The starting design was a 63-residue minibinder, two helices set against the UpxZ family transcription anti-terminator antagonist from Bacteroides thetaiotaomicron. All structures and outcomes here were computed predictions, not laboratory measurements.

Target: MMGILLQKKIADLYSLANRLLHIGDNEGYVYADDLSALQQSIHKQINDLYSQRGETPEQDATLCLAILQGYNVSMYANPEDEDRKRSVLQRSLTLLDALPPSLLKQQLSAVCHGMQELCETN

Starting design: MTTKEYYEEQLARNIKFYKKELRILEHAKKRGNRDYPFIKHHFESAEIILRRVIKIEKKLAKR

Predicted complex (target, then binder):
Amino acid sequence: MMGILLQKKIADLYSLANRLLHIGDNEGYVYADDLSALQQSIHKQINDLYSQRGETPEQDATLCLAILQGYNVSMYANPEDEDRKRSVLQRSLTLLDALPPSLLKQQLSAVCHGMQELCETN
Amino acid sequence: MTTKEYYEEQLARNIKFYKKELRILEHAKKRGNRDYPFIKHHFESAEIILRRVIKIEKKLAKR
């Protein structure tokens, strides 16, 4: 069992990300304070989830995928976020070796490798 | 999801956010906003996002 609280926190992160992605879609104006508040809420949610672990490789991969997807929507990164993102990427790469072929593995692999390529500037 | 699909998704998201930043700046201009730290912040954010868009487009072109 992935804990009910952990499942809720993951769902809440996806809900916040969806709100951020759609803020202002049906309006001619975007309030900067509202945008900033959503980004801050996503950051806080990621920080809470960052220190947690799933009980199985599949559960931990679900958690890591959620965190990485949260970072993909967050448009502002400070140095602390970059360090944490790298840590989650490394954790995810290790998990990929342990995961059986699955949709979860495919999703995590695409996100990890895509983010890794974008973060590694030459 | 493939790596190409990941880049396509990220491209669409970043273009969307770039447009949101431009709307914030346009609204500030129309209202005569003189909060220059605010304007500078959102201009710099738009530049960062645009650079990310260009990077993603380069990755897509190699695929």
């Amino acid at each position: 069992m992935m804990g009910i609280l952990l499942q809720k926190k993951i769902a809440d992160l996806y809900s916040l990300a969806n709100r951020l992605l759609h803020i202002g879609d049906n309006e001619g104006y975007v309030y900067a304070d509202d945008l900033s508040a959503l980004q801050q809420s996503i950051h806080k949610q990621i920080n809470d989830l960052y220190s947690q672990r799933g009980e199985t490789p599949e559960q931990d991969a679900t958690l890591c995928l959620a965190i990485l997807q949260g970072y993909n929507v967050s448009m502002y990164a400070n140095p602390e976020d970059e360090d944490r993102k790298r840590s989650v990427l490394q954790r995810s790469l290790t998990l990929l070796d342990a995961l059986p072929p699955s949709l979860l593995k495919q999703q995590l692999s695409a996100v990890c490798h895509g983010m890794q390529e974008l973060c590694e500037t030459n | 999801m493939t790596t190409k699909e990941y880049y396509e998704e990220q491209l669409a998201r970043n273009i969307k956010f770039y447009k949101k930043e431009l709307r914030i700046l346009e609204h500030a201009k129309k209202r005569g906003n003189r909060d220059y730290p605010f304007i500078k912040h959102h201009f710099e954010s738009a530049e960062i996002i645009l650079r990310r868009v260009i990077k993603i487009e380069k990755k897509l072109a190699k695929r």

In the binder's first helix, Y6 and Y7 lay near target G114, F17 sat among target L20, L21, V73 and M75, and K16, K20 and R23 reached the target loop spanning I23 to V30. The second helix crossed target M75 and Y76 and ended beside target E117 and L118.

## Mutant 1: S45F/R63L

Binder S45 had hydrogen-bonded to target Y76, and binder R63 had formed a salt bridge with target E117. Predicted affinity for S45F/R63L went down. The binder could not be placed reliably; crowding by phenylalanine or loss of the charge pair may have contributed.

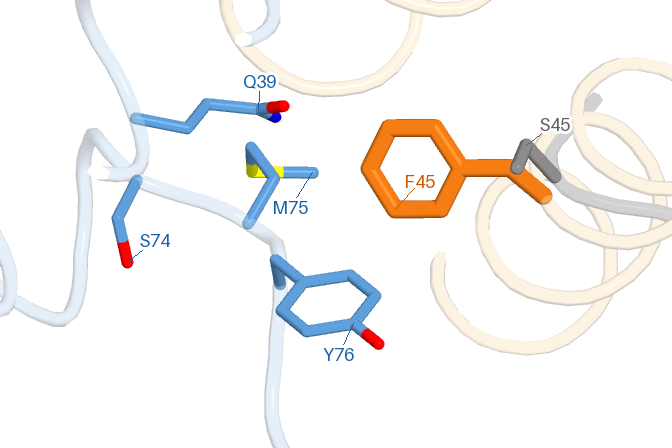
S45F near target M75 and Y76, with the old side chain gray, the new one orange and target residues blue. Here and below, any dashes link polar atoms that lie close in one sampled model; only those that persist from model to model count as bonds in the text.

## Mutant 2: R23Q

Binder R23 had hydrogen-bonded to the backbone of target G24 and E27. For R23Q, the modelled strength of binding persisted. Glutamine only grazed target G28 to V30, suggesting that those bonds contributed little.

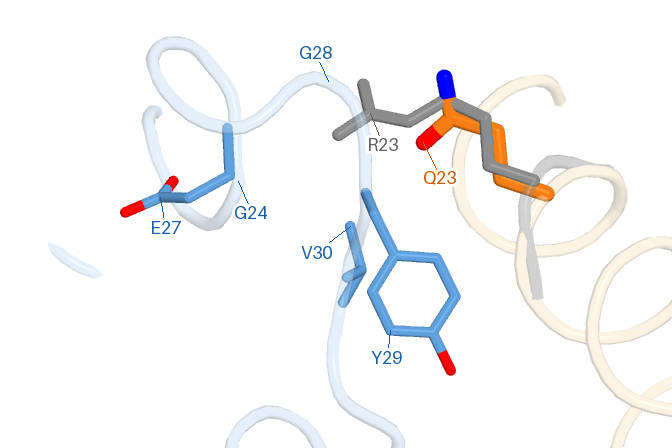
R23Q beside target G24 and E27 to V30.

## Mutant 3: T2W/Y7T

Binder T2 had brushed target A110, while binder Y7 had covered target G114, E117 and L118. Entry — T2W/Y7T: a large predicted regression from the best design so far. No dependable pose emerged. Threonine may have been too short for this patch, or tryptophan too bulky for its site.

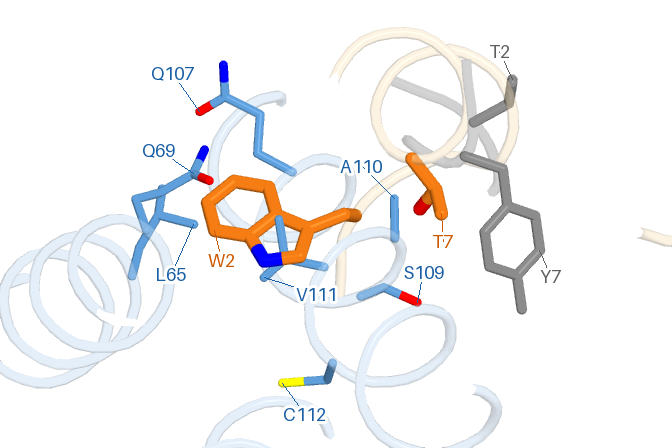
T2W/Y7T laid onto the earlier design's pose, near target Q107 and S109 to C112.

## Mutant 4: Y7Q/K55R

Binder Y7 had hydrogen-bonded to target E117, and binder K55 to the backbone of target L118. Predicted affinity for Y7Q/K55R stayed about the same. Both replacements kept those bonds, so the aromatic ring appeared dispensable.

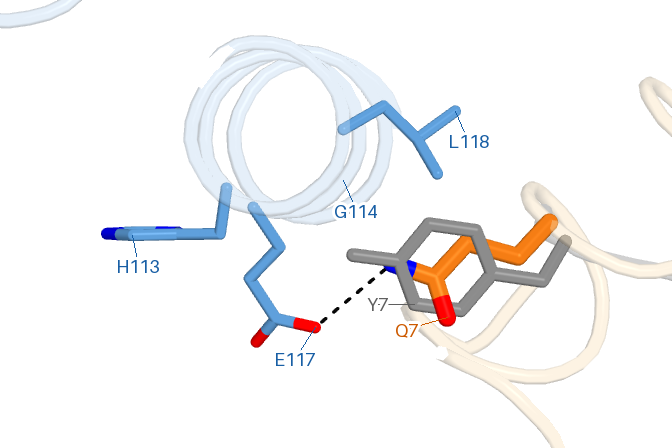
Y7Q beside target G114, E117 and L118.

## Mutant 5: E21D/H41S

Binder E21 and H41 had both touched target Y76, the glutamate through a hydrogen bond. For E21D/H41S, the computed strength of binding shrank. The pose was uncertain, but the shorter side chains may have failed to reach the tyrosine.

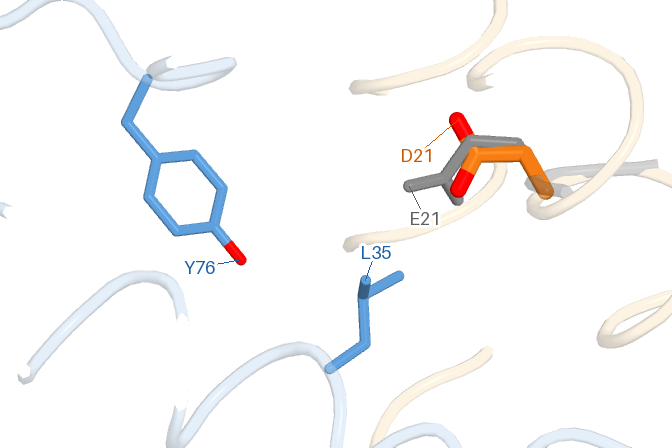
E21D with target L35 and Y76.

## Mutant 6: K20R

Binder K20 had paired with target D25, hydrogen-bonded to the backbone of target L21 and I23, and leaned on target V30. Entry — K20R: a predicted improvement, carried forward. Arginine bonded to the backbone of target L20 and I23 and reached target L35. Its longer side chain and flat, hydrogen-donating tip probably fitted this site well enough to outweigh the lost salt bridge.

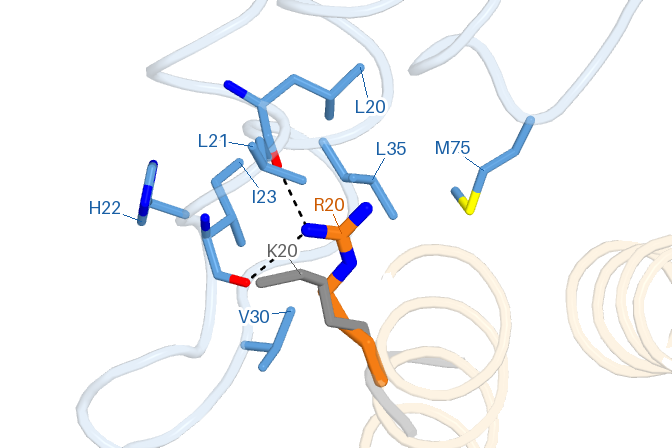
K20R among target L20, I23, V30 and L35.

## Mutant 7: R23F/H42A

Binder R23 had bonded to the backbone of target G24 and G28; binder H42 had skimmed target A32. Predicted affinity for R23F/H42A held level. Phenylalanine rested on target Y29, alanine made no lasting contact, and binder R31 and R34 met target Y31. New packing may have offset the lost bonds.

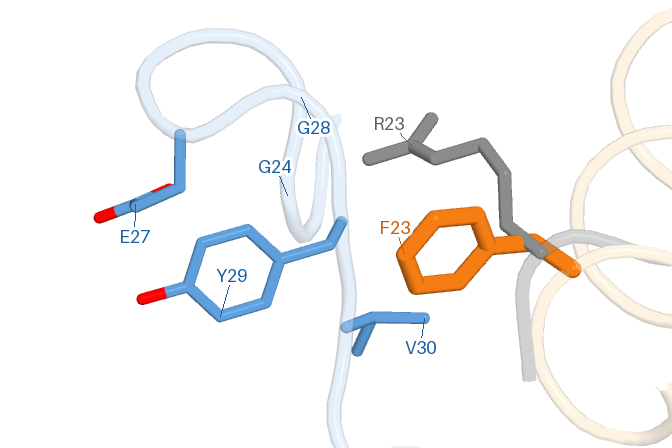
R23F near target G24, G28 and Y29.

## Mutant 8: Q10Y/K16W

Binder Q10 had touched target N72, while binder K16 had engaged target D25 and the backbone of target L21. For Q10Y/K16W, the expected strength of binding fell sharply. No reliable placement was found. Tryptophan could not preserve the salt bridge, though either large ring might have obstructed docking.

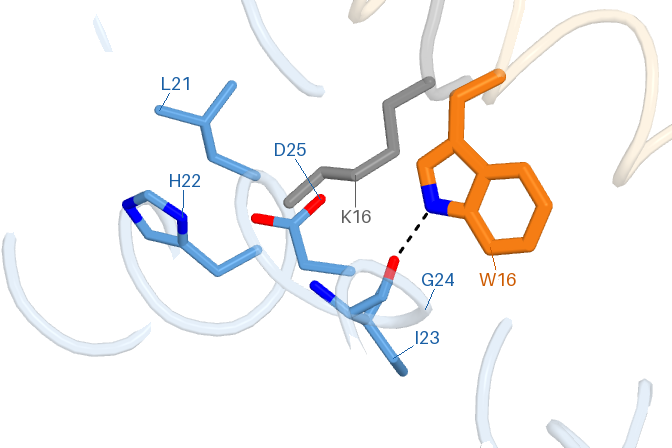
K16W beside target L21 to D25.

## Mutant 9: R23H/K59R

Binder R23 had held the backbone of target G24 and G28, and binder K59 had grazed target E117. Entry — R23H/K59R: a predicted regression. Histidine lay against target Y29, arginine bonded to the backbone of target E117, and binder I24 and H27 lost loop contacts. The same losses had been tolerated in R23F/H42A, so the contacts left this decline unexplained.

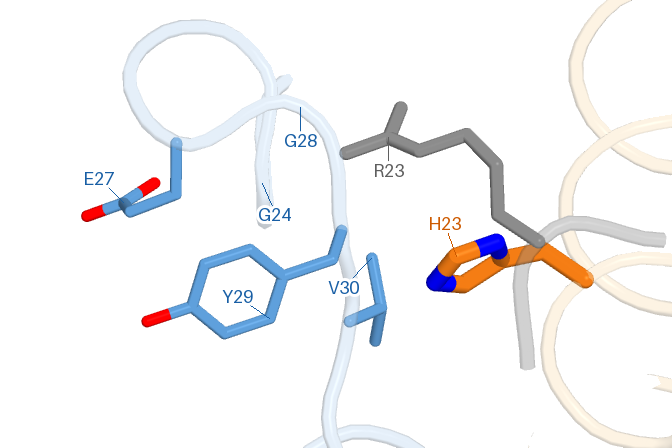
R23H near target G24, G28 and Y29.

## Mutant 10: H27L/H41R

Binder H27 had rested on target Y29, and binder H41 had hydrogen-bonded to target Y76. Predicted affinity for H27L/H41R dropped. Leucine kept its contact while arginine found no stable partner, making position 41 the likelier cause.

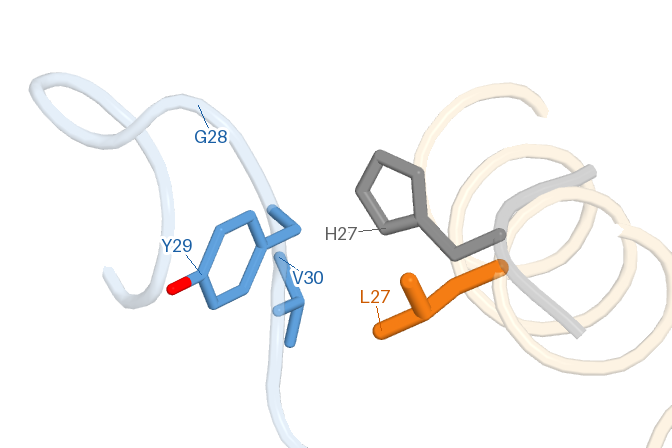
H27L beside target G28, Y29 and V30.

## Mutant 11: Y7Q/K59V

Binder Y7 had spanned target G114, E117 and L118, while binder K59 had scarcely reached target E117. For Y7Q/K59V, the modelled strength of binding grew, and both changes were kept. Glutamine hydrogen-bonded to target E117 and the G114 backbone, valine nestled against target E117 and T121, and binder K58 reached target T121 and N122. Since Y7Q/K55R had been neutral, closer packing around valine seemed a plausible reason, though neither change was tested alone.

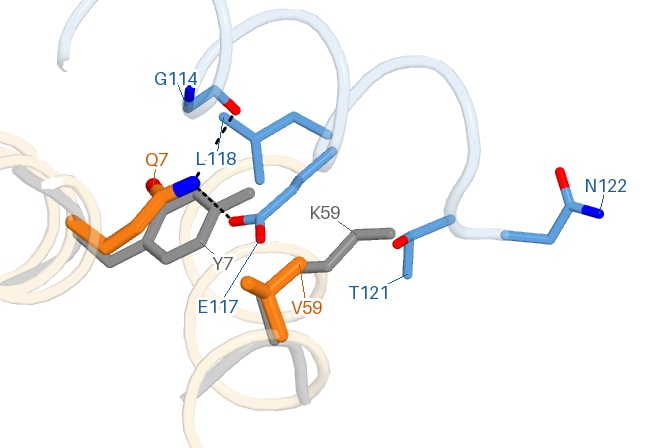
Y7Q/K59V with target G114, E117, L118, T121 and N122.

## Mutant 12: Q7R/R20E

Binder Q7 had bonded to target G114 and E117, and binder R20 to the backbone of target L20 and I23. Entry — Q7R/R20E: a steep predicted regression. The pose was unresolved. Glutamate cannot donate hydrogen bonds to backbone carbonyls, a likely liability, although Q7R may have contributed.

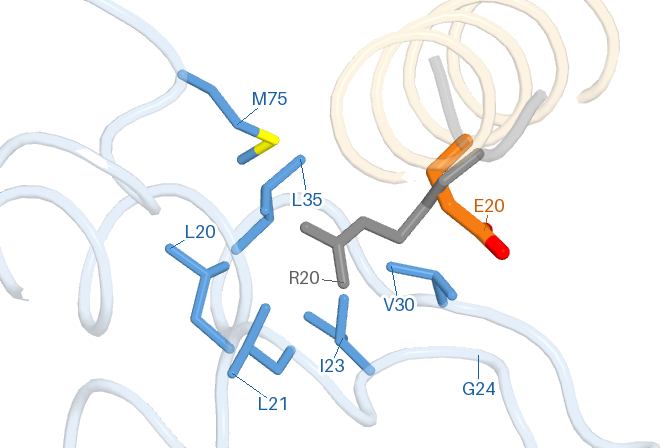
R20E among target L20, I23, V30 and L35.

## Mutant 13: R23Q

Binder R23 had by now bonded to the backbone of target G24, N26 and G28. Predicted affinity for R23Q was essentially unchanged. Glutamine touched target Y29 and bonded to the backbone of target V30, apparently an equivalent hold on the loop.

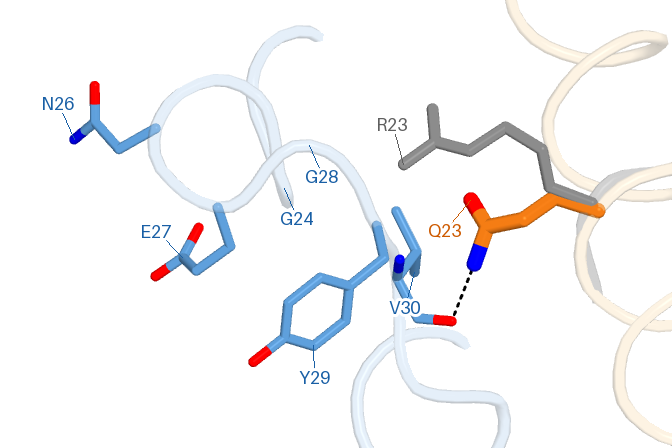
R23Q near target G24 and N26 to V30.

## Mutant 14: Y6F

Binder Y6 had hydrogen-bonded to target N72 and covered target A110, V111 and G114. For Y6F, the computed strength of binding held steady. Phenylalanine occupied much the same patch, and binder Q10 gained a bond to the backbone of target N72. The ring seemed to matter more than its hydroxyl.

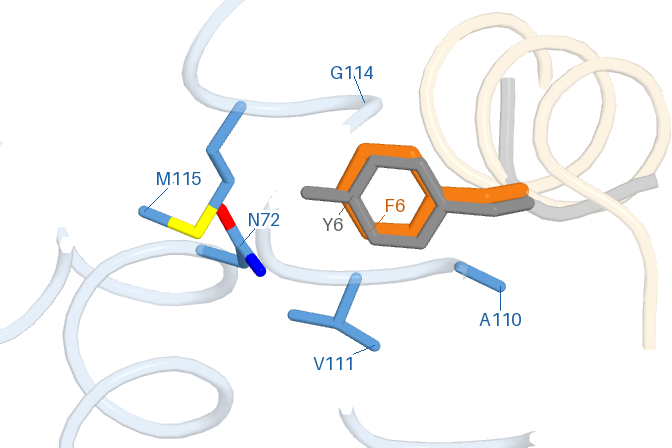
Y6F against target N72, V111, G114 and M115.

## Mutant 15: Q7L/E57K

Binder Q7 had bonded to target G114 and E117; binder E57 had lacked a consistent target partner. Entry — Q7L/E57K: no appreciable predicted difference from the best design so far. Leucine contacted target G114 and L118, the new lysine stayed free, and binder K55 gained contacts with target L118 and T121. Nonpolar packing may have replaced the lost hydrogen bonds.

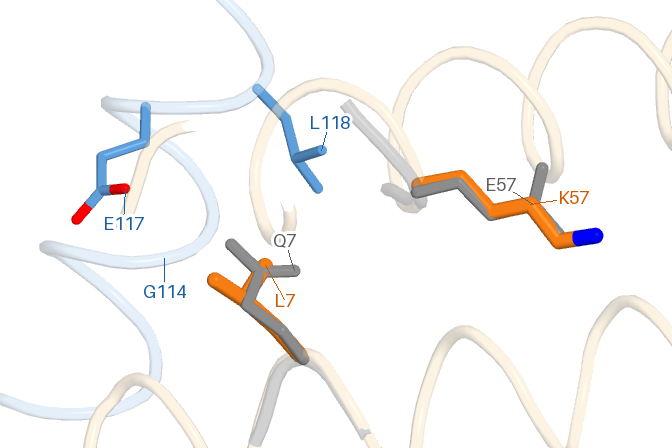
Q7L/E57K with target G114, E117 and L118.

## Mutant 16: R13D/I49A

Binder R13 had lain against target L21, and binder I49 against target M75. Predicted affinity for R13D/I49A went up, and both changes were carried forward. Each smaller residue kept its partner, while binder Y6, R20 and S45 picked up target M115, L35 and M75, respectively. Reduced bulk may have let the helices settle closer, but neither change could be credited separately.

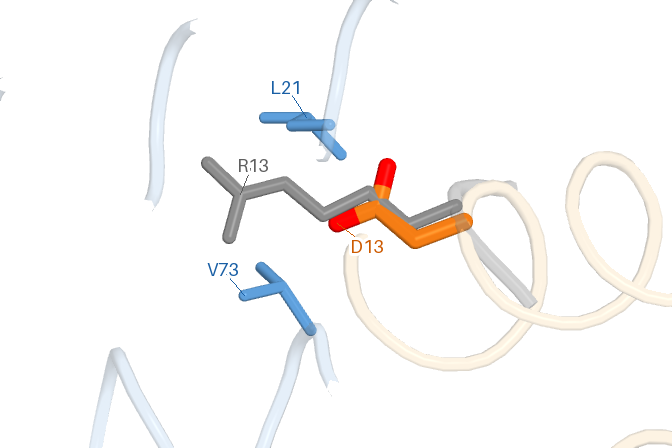
R13D beside target L21 and V73.

## Mutant 17: R20I

Binder R20 had bonded to the backbone of target L20 and I23 and pressed against target V30 and L35. For R20I, the expected strength of binding diminished. Isoleucine only brushed the site, suggesting that a hydrophobic side chain could not replace arginine's reach and hydrogen bonds.

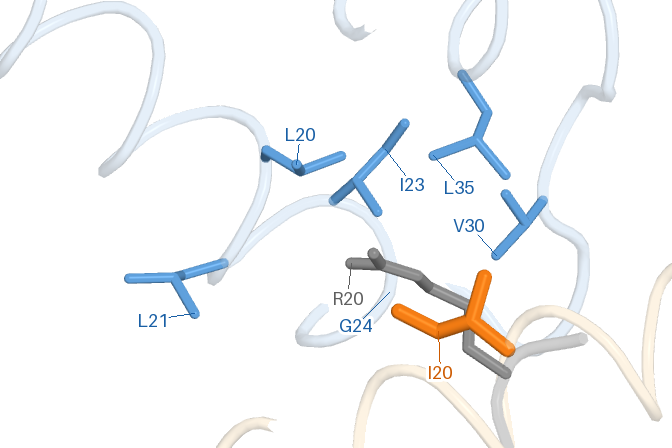
R20I among target I23, G24, V30 and L35.

## Mutant 18: Y6W/D13N

Binder Y6 had bonded to target N72 and covered target V111, G114 and M115; binder D13 had touched target L21. Entry — Y6W/D13N: predicted to be about level with the best design so far. Tryptophan lost the bond but reached target L118, and asparagine kept its contact. A negative charge at position 13 appeared unnecessary.

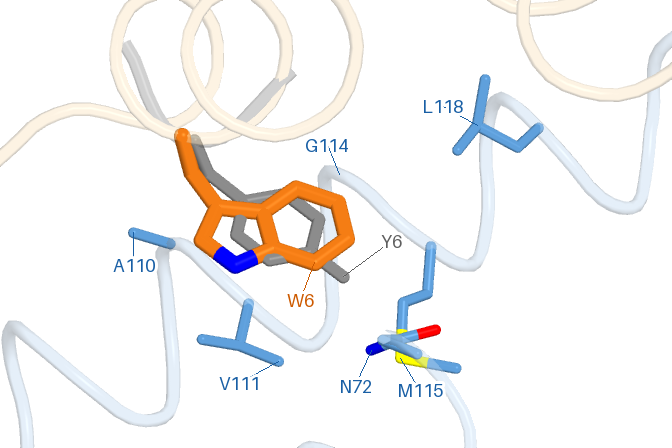
Y6W near target N72, V111, M115 and L118.

## Mutant 19: K16R/F17Y

Binder K16 had engaged target L21 and D25, while binder F17 had sat among target L21, V73 and M75. Predicted affinity for K16R/F17Y fell steeply. Arginine kept only the salt bridge to target D25, and tyrosine retained the ring's neighbours. Burying a hydroxyl among nonpolar residues, losing lysine's backbone bond, or both could have been responsible.

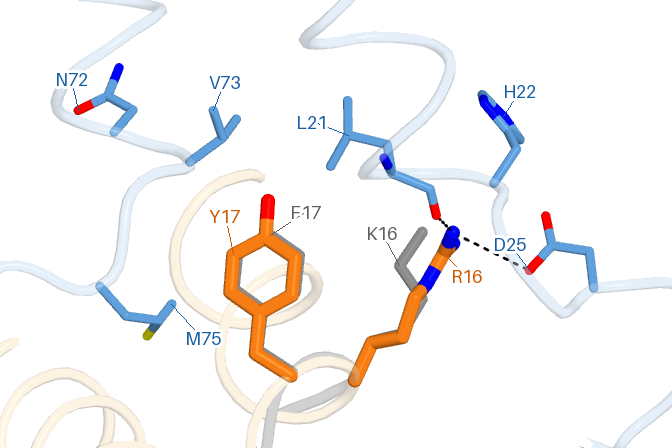
K16R/F17Y with target L21, D25, V73 and M75.

## The best design and what the target wants

The best design overall was mutant 16, carrying Y7Q/R13D/K20R/I49A/K59V. It was predicted to bind far better than the start, with a confidently modelled interface.

Final design: MTTKEYQEEQLADNIKFYKRELRILEHAKKRGNRDYPFIKHHFESAEIALRRVIKIEKVLAKR

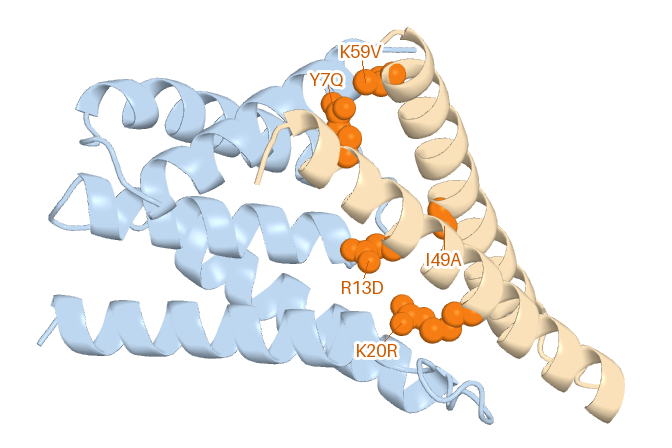
The final complex, with the target pale blue, the binder pale orange and side chains that differ from the start as orange spheres.

The predictions favored arginine at binder position 20, bonding to the backbone of target L20 and I23; lysine and isoleucine fared worse. Beside it, they favored keeping binder K16 for target L21 and D25, and binder F17 for the nonpolar patch at target L21, V73 and M75. Around target G114 to T121, they favored an aromatic ring at binder position 6, glutamine or leucine at 7, and valine at 59. Smaller residues at binder positions 13 and 49 helped as a pair, while 23 accepted arginine, glutamine or phenylalanine.

On the less certain evidence of paired changes, the predictions argued against an acid at binder position 20, tyrosine at 17, threonine at 7, bulky rings at 10 or 16, and disturbing positions 21, 41 and 45 near target Y76.